Q: The target is a YCII-related domain-containing protein from Cyanophyceae: MAWFVKLEEGIVTKARFDAVVPEHLAWLAQLERQGHRPVSGYWADRRGCNGDGAGGMLLFWADSWEEADALVRQDPLIRHGCVRWTLHAWTTVFGSPGAH

The starting binder is an antibody Fv: VH: DVQLQESGPSLVKPSQTLSLTCSVTGDSVEFGYWSWIRKFPGNRLEYMGYVYYDGSTEYNPSLKSRISITRDTSKNQYYLDLNSVTTEDTATYYCANSSEFYWGQGTLVTVSA VL: DIVLTQSPATLSVTPGNSVSLSCRASQSISYSLHWYQQKSHESPRLLIKYSDTLNSGIPSRFRGRGRGTRFRLSINSVETEDFGMYFCQQEFGRIPTFGGGTKLEIK

Backbone model:
């Protein structure tokens, strides 16, 4: 069990990205109900985007790498190809992740 | 609404290539991922493979030497080619948008001499 | 390959009674399991996605649960329209696989 981080950048138009956002937010709510403690945000300075959308980060709790990978691949933004992304197991060195 | 429609021959001879077309309306094949799935007599379902939005593919290992899934974004279609068919390839073939779980109506393909 | 074992193969029920269908995975698949209904000569119809999320337009008498290797589909108060085949599908592996199906039939 560990914390995981998904980093992402938008690679489609803002219109295409925004069409998927409601479904993406529903997926985040599902992660929360399932106890994965998601903390999601986007870059306030809007750096790192190749399309119209901002890049961002999702921090969440999962039992294994395999579960974490499966969970993020359910993300509508990923299923529809709206972002390029990477996934990392994250070891806390200092502080605690934000609470939900 | 997304709609998918399979088209192609209903009868194919053994050793030939089975070629099917899926025509898509209501979304673009440039987004999400697009699958072929078949149902054998006796209700067994087999996931054959898919083409992802970037053109990359994943194939069922049992079919890997015989299967090709391609797309044509200008026609908003994607295709199945299954080489060297036998009577055991007789099935109903479905195209599907696996990103949103939509299925076509299915088309029966019979492989018979 | 991830093998899904559905049980029972056939389930006979009187309309109005409740039933539960089982799907077991050969390895952990987290929540990555979907439930489909298929009636004769029709395409599969998605009922439940990701173990427990009811698909749009599906009656609330259908309910899914499970995580890991053991999953169940429940139908509270079976209606005559519910008879047919039920399949589970995993999407954890690179290539999805299906269970062998459960036939729900009138008793």
């Amino acid at each position: 069990m560990a914390w995981f981080v998904k980093l992402e950048e938008g690679i489609v138009t803002k219109a295409r990205f925004d069409a998927v956002v409601p479904e993406h937010l529903a997926w985040l709510a599902q992660l929360e109900r399932q106890g994965h403690r998601p903390v999601s945000g986007y870059w306030a300075d809007r750096r790192g985007c190749n399309g119209d959308g901002a890049g961002g980060m999702l921090l969440f709790w999962a039992d294994s790498w395999e579960e974490a990978d499966a969970l993020v691949r359910q993300d509508p933004l990923i299923r529809h190809g709206c972002v390029r992304w990477t996934l990392h197991a994250w070891t806390t060195v200092f502080g605690s992740p934000g609470a939900h | 609404d997304v709609q998918l429609q399979e088209s192609g021959p209903s009868l194919v001879k053994p050793s030939q290539t089975l070629s099917l077309t899926c025509s898509v309306t209501g979304d673009s094949v440039e987004f999400g991922y697009w699958s072929w799935i078949r149902k054998f007599p006796g209700n067994r379902l087999e996931y054959m493979g898919y083409v992802y939005y970037d053109g990359s593919t994943e194939y069922n290992p049992s079919l890997k030497s015989r299967i090709s899934i391609t797309r044509d974004t200008s026609k908003n279609q994607y295709y199945l080619d299954l080489n060297s068919v036998t009577t055991e390839d007789t099935a109903t073939y479905y195209c599907a948008n696996s990103s949103e779980f939509y299925w076509g109506q299915g088309t029966l393909v019979t492989v018979s001499a | 390959d991830i093998v899904l074992t559905q049980s029972p193969a056939t389930l006979s029920v009187t309309p109005g009674n409740s039933v539960s269908l089982s799907c077991r995975a050969s390895q952990s698949i987290s929540y990555s399991l979907h439930w489909y209904q298929q009636k004769s000569h029709e395409s599969p119809r998605l009922l439940i996605k990701y173990s427990d999320t009811l698909n749009s337009g599906i009656p609330s008498r259908f309910r899914g649960r499970g995580r890991g290797t053991r999953f169940r589909l429940s139908i509270n108060s079976v209606e005559t329209e519910d008879f047919g085949m039920y399949f589970c599908q995993q999407e954890f592996g690179r290539i999805p696989t299906f269970g062998g199906g459960t036939k729900l039939e009138i008793k």

Where do they meet?

A: On a mostly helical surface. I mark binder residues H: for heavy and L: for light, numbered sequentially along each chain, and leave target residues unprefixed. The heavy chain meets V12, R16 and the stretch from I78 to G81. The light chain lies against Q30, Q34 and the helix from E66 to Q74, and also reaches R79. All structures and effects here are computed predictions, with no laboratory measurement behind them. Each step adds mutations to the template, the best design so far.

Q: Is the variant with H:Y53F and H:F101L a weaker or stronger partner for the target?

A: Weaker, the prediction suggests. H:Y53 in CDR-H2 rests on G81, while H:F101 in CDR-H3 only grazes R79. One loses a hydroxyl and the other its ring, but the variant cannot be placed reliably, so the cause is unclear.

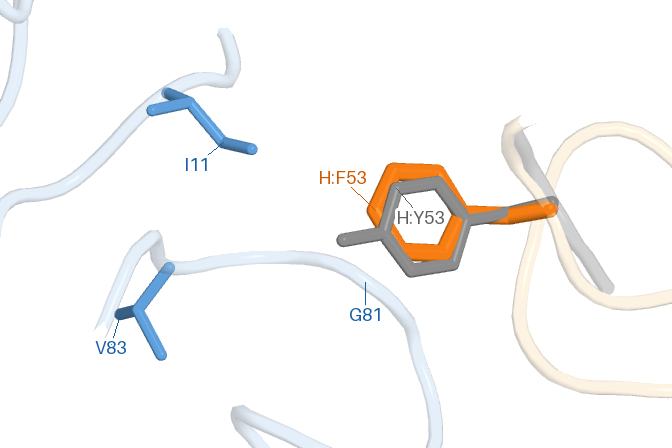
H:Y53F near I11, G81 and V83, with the old side chain gray, the new one orange and target residues blue. Each close-up shows one of several predicted models, with close polar atoms joined by dashes; the discussion ignores those that don't recur across predictions.

Q: What is the expected effect of H:F101L with L:S30T?

A: It is expected to diminish binding. L:S30 in CDR-L1 touches and hydrogen-bonds to E67. Threonine keeps the hydroxyl and adds a methyl, but its contacts are unknown because the pose is again uncertain. H:F101L is common to both variants, which makes it a suspect without proving anything.

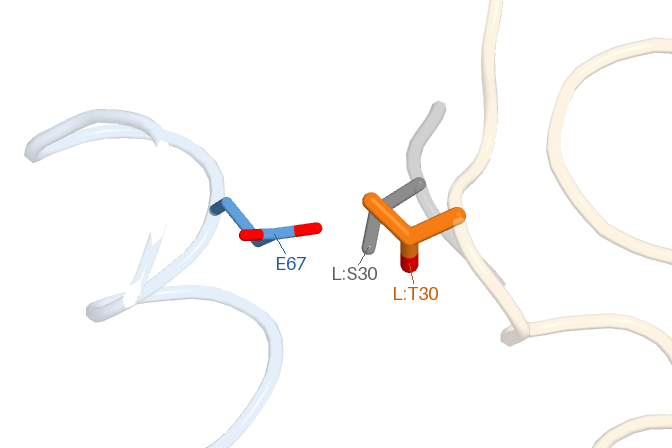
L:S30T beside E67.

Q: Does H:F31W give a better binder than the template?

A: No, a poorer one in the model. H:F31 in CDR-H1 lies against V12 and R16. Tryptophan may be too bulky there, though no dependable pose emerges to confirm it.

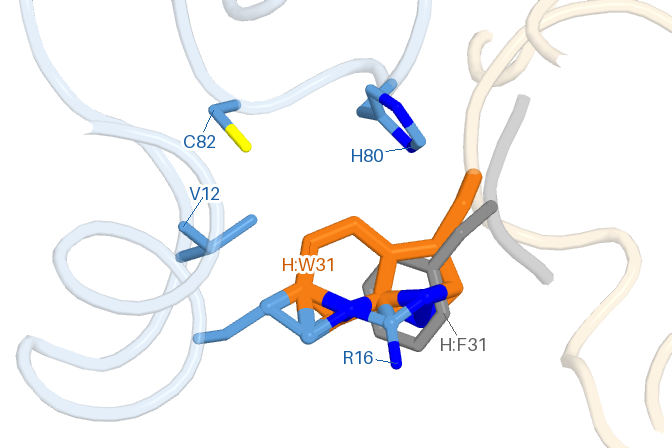
H:F31W among V12, R16, H80 and C82.

Q: Does H:Y53N make a weaker or stronger partner?

A: A much stronger one, as predicted. Asparagine still sits against G81 and adds a hydrogen bond to its backbone. Glycine leaves its backbone accessible, which plausibly suits a short amide better than a long ring. Nearby, H:Y52 settles on G81, while L:E91 and L:F92 gain backbone hydrogen bonds with R73. The links from H:Y33 to R79, L:T53 to Q30 and L:R67 to D63 disappear. This variant becomes the template.

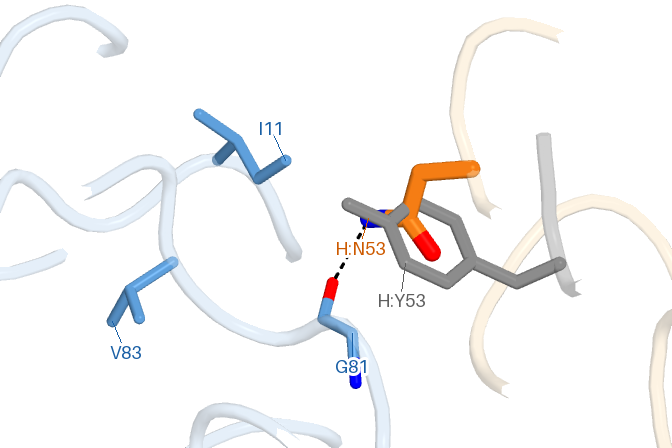
H:Y53N near I11, G81 and V83.

Q: What should H:F101G do to binding?

A: It is expected to have essentially no effect. The ring's faint contact with R79 goes, and H:S98 and H:S99 lose contacts with that arginine. H:E100 gains a salt bridge to R79 but approaches the like-charged E23. These shifts may cancel, and the template stays.

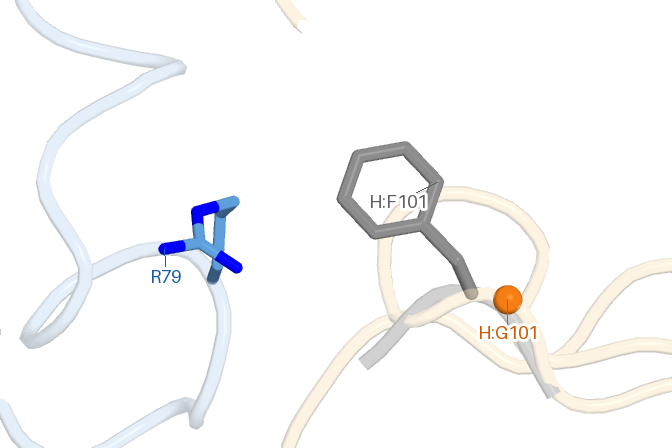
H:F101G beside R79.

Q: Is the version with H:G32D and H:S99D a better binder?

A: No, it is predicted to be far poorer. H:G32 in CDR-H1 skims R79, H80 and G81. H:S99 in CDR-H3 bonds to the R79 backbone and leans on R79 and H80. Two carboxylates might crowd this spot or repel each other, but there is no trustworthy pose to inspect.

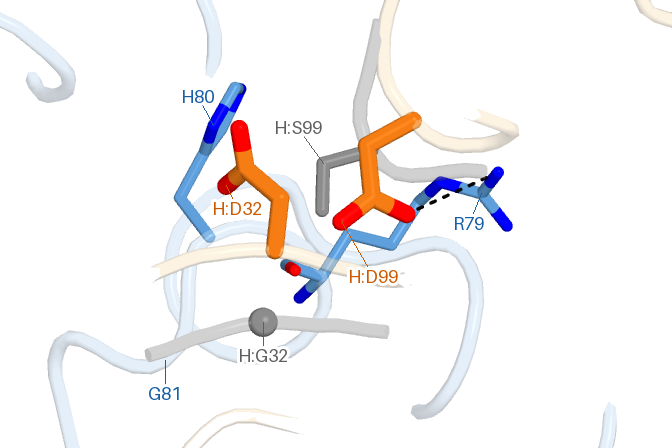
H:G32D and H:S99D by R79, H80 and G81.

Q: Do H:S98N and L:Y31F make a weaker or stronger partner?

A: Stronger, by the prediction. In CDR-H3, H:N98 keeps the serine's backbone hydrogen bond with R79. In CDR-L1, the tyrosine touched Q34, whereas phenylalanine also reaches Q30, L71 and Q74. L:Y50 and L:D52 gain hydrogen bonds with Q30, and L:D52 pairs with R33, although L:E91 loses its bond to R73. The broader light-chain contact may explain the gain, but neither mutation can be credited alone. Both enter the template.

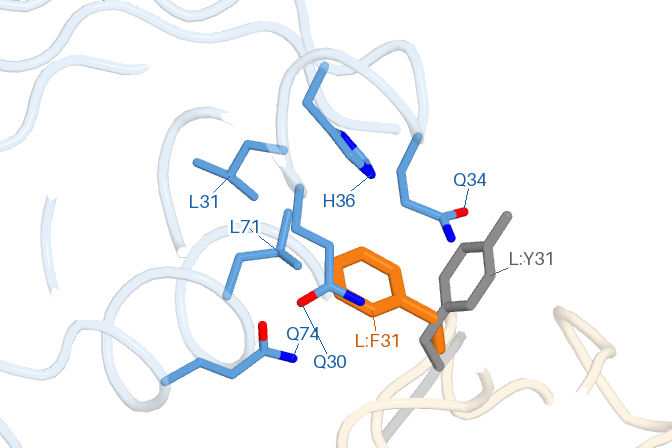
L:Y31F among Q30, L31, Q34, H36, L71 and Q74.

Q: What is the expected effect of L:S32L with L:Y50T?

A: They are expected to enhance binding. In CDR-L1, leucine trades the serine's hydrogen bond to Q74 for packing against A70, L71 and Q74, a partly hydrophobic patch. In CDR-L2, threonine gives up the tyrosine's contacts with Q74 and R79, but touches W27 and adds a second hydrogen bond to Q30. L:F31 leaves Q74, L:E91 bonds to it, and H:F101 now rests on R79. Shrinking one side chain may make room for the other, so the pair could work as a unit. Both are carried forward.

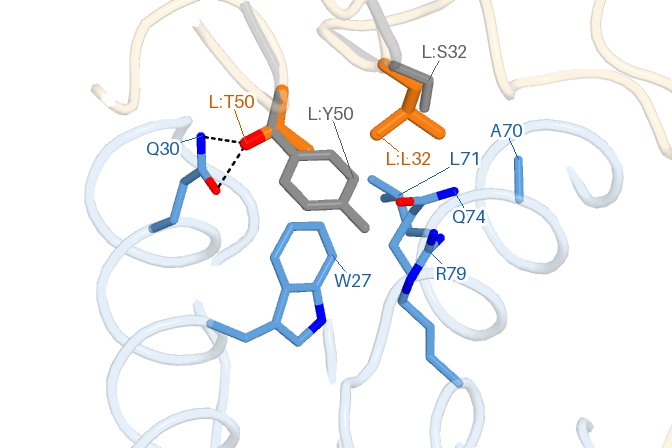
L:S32L and L:Y50T amid W27, Q30, A70, L71, Q74 and R79.

Q: Does L:D52S give a better binder than the template?

A: No, they are on par in the model, so the template stands. This CDR-L2 aspartate hydrogen-bonds to Q30 and Q34 and forms a salt bridge with R33, while serine merely brushes Q30. The contacts don't explain the tie, although polar bonds often add little when water can replace them.

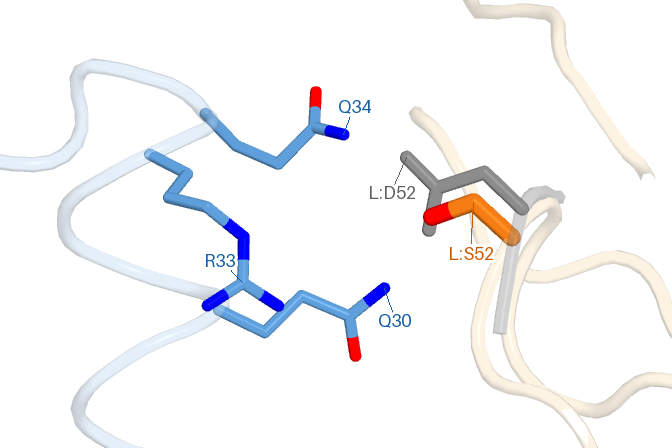
L:D52S near Q30, R33 and Q34.

Q: Is the variant with H:D27E and L:F31Y weaker or stronger?

A: Neither, it is predicted, and it is set aside. Glutamate in CDR-H1 preserves the salt bridge with R16. The restored tyrosine holds Q30, Q34 and L71 but loses W27, and L:T53 drops the bond to Q30 that it has regained in the template. Both swaps retain most of the original chemistry.

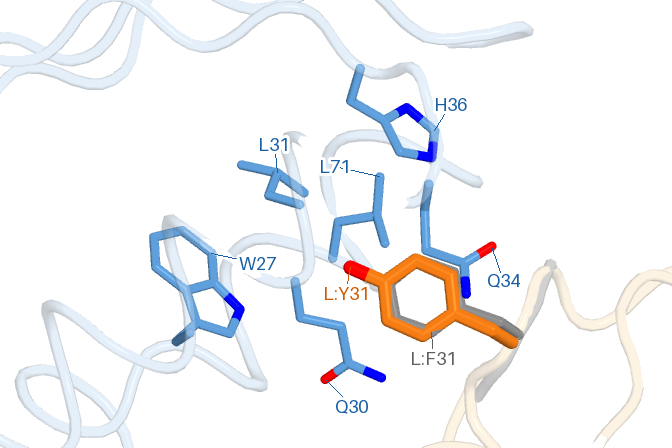
L:F31Y among W27, Q30, L31, Q34, H36 and L71.

Q: How should H:D27Q with H:S28T affect binding?

A: No real effect is expected, and neither is kept. Neutral glutamine loses the salt bridge and only grazes R16, while its neighbour hardly reaches R16 as either serine or threonine. That charge pair seems dispensable.

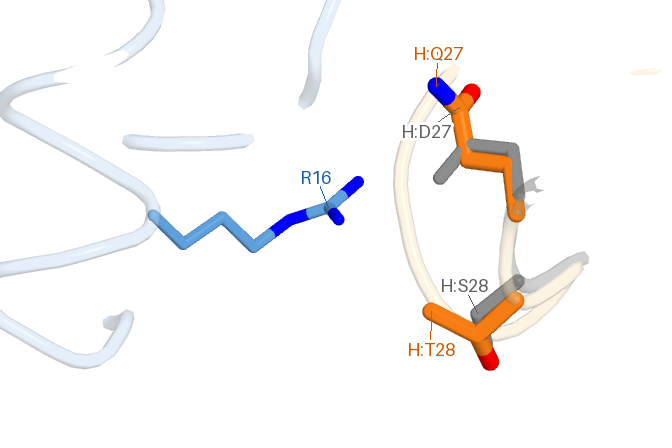
H:D27Q and H:S28T beside R16.

Q: Is the version with H:F101W and L:S30V a better binder?

A: No, it is predicted to be level, so the template remains. Tryptophan lies on R79 as phenylalanine did. Valine still touches E67 but has no hydroxyl to bond with it. The framework residue L:R67 exchanges its E67 salt bridge for a bond to the Q34 backbone, and L:T53 lets go of Q30. The polar links to E67 look optional here.

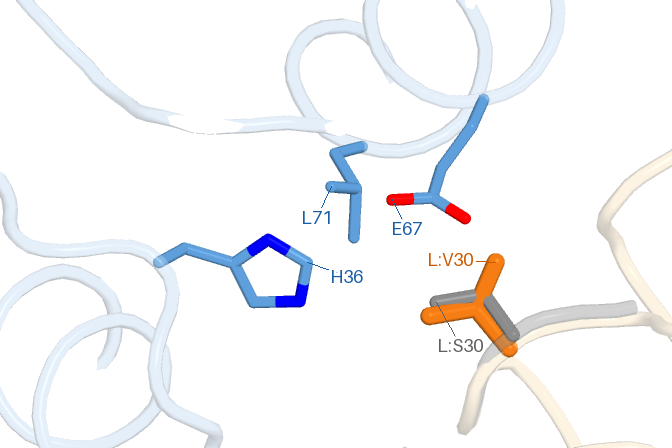
L:S30V near H36, E67 and L71.

Q: Do H:S99D and L:E91L make a weaker or stronger partner?

A: Neither, according to the model, and both are dropped. Aspartate loses the serine's hold on R79 and H80 and sits near the acidic E23. In CDR-L3, leucine gives up the glutamate's salt bridge to R79, but packs against Q74 and bonds with it through the backbone. The H:F101 contact with R79 and the L:T53 bond also go. New packing may offset these losses. The tie hints that H:G32D drove the earlier large drop, although the template and accompanying mutation differ.

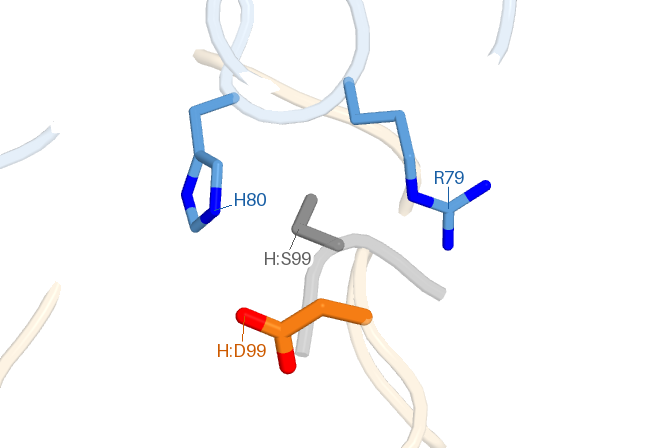
H:S99D beside R79 and H80.

Q: What is the expected effect of H:D27Q with L:T50S?

A: Binding is expected to stay about the same, and so does the template. Glutamine again loses the salt bridge, just brushing R16 and H80. Serine keeps the backbone bond with Q30 but loses the second bond and the W27 contact. L:T53 and L:E91 lose hydrogen bonds, while L:F92 gains one with R73. Being small may matter more at L:50 than having threonine's particular contacts.

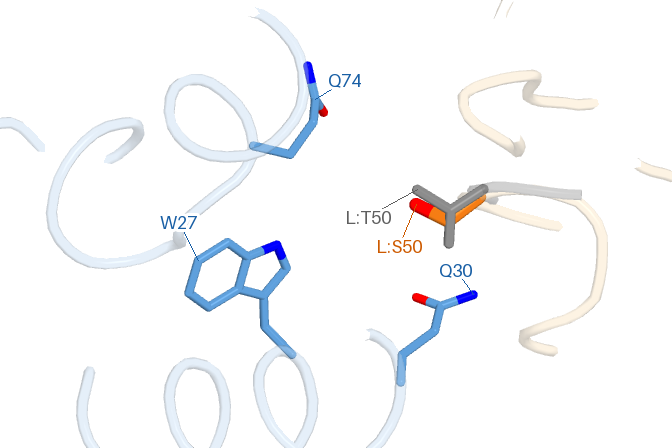
L:T50S near W27, Q30 and Q74.

Q: Do H:E58N and L:F31Y give a better binder?

A: No, the two designs are predicted to be on par, and the template holds. H:58 in CDR-H2 makes no lasting contact in either form. Tyrosine again keeps Q30, Q34 and L71 without W27. L:F92 gains a bond with R73, L:T53 loses its bond to Q30, and H:E100 nears E23. Either ring seems acceptable at L:31, which cautions against crediting the earlier gain to removing the hydroxyl.

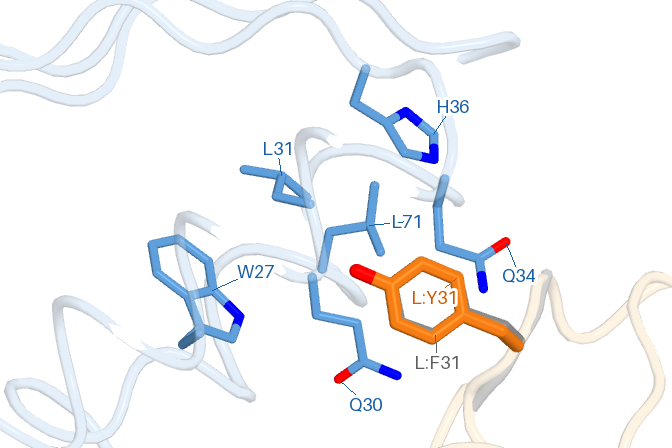
L:F31Y surrounded by W27, Q30, L31, Q34, H36 and L71.

Q: Which design comes out best overall?

A: The one carrying H:Y53N, H:S98N, L:Y31F, L:S32L and L:Y50T. Its interface is modelled with confidence, and it is predicted to bind far better than the start: VH: DVQLQESGPSLVKPSQTLSLTCSVTGDSVEFGYWSWIRKFPGNRLEYMGYVYNDGSTEYNPSLKSRISITRDTSKNQYYLDLNSVTTEDTATYYCANNSEFYWGQGTLVTVSA VL: DIVLTQSPATLSVTPGNSVSLSCRASQSISFLLHWYQQKSHESPRLLIKTSDTLNSGIPSRFRGRGRGTRFRLSINSVETEDFGMYFCQQEFGRIPTFGGGTKLEIK

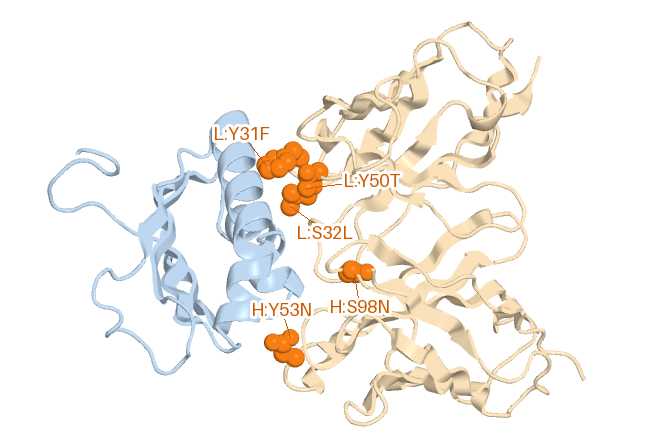
The final complex, with the target pale blue, the binder pale orange and side chains that differ from the start as orange spheres.

Q: What does this target want from a binder?

A: The predictions most clearly favor a short amide at H:53, bonding to the G81 backbone. Beside it, H:Y52 bonds to I78, H:Y33 and CDR-H3 gather around R79 and H80, and H:F31 covers V12 and R16. On the light chain, they favor phenylalanine or tyrosine at L:31 against Q30, Q34 and L71, and leucine at L:32 on A70, L71 and Q74, paired with threonine or serine at L:50 by Q30.

The salt bridges to R16, R33 and E67 each appear expendable. The predictions disfavor tryptophan at H:31 and aspartates at H:32 and H:99 together. They also suggest caution with leucine at H:101, seen only in two weaker pairs, although glycine and tryptophan are tolerated there on later templates.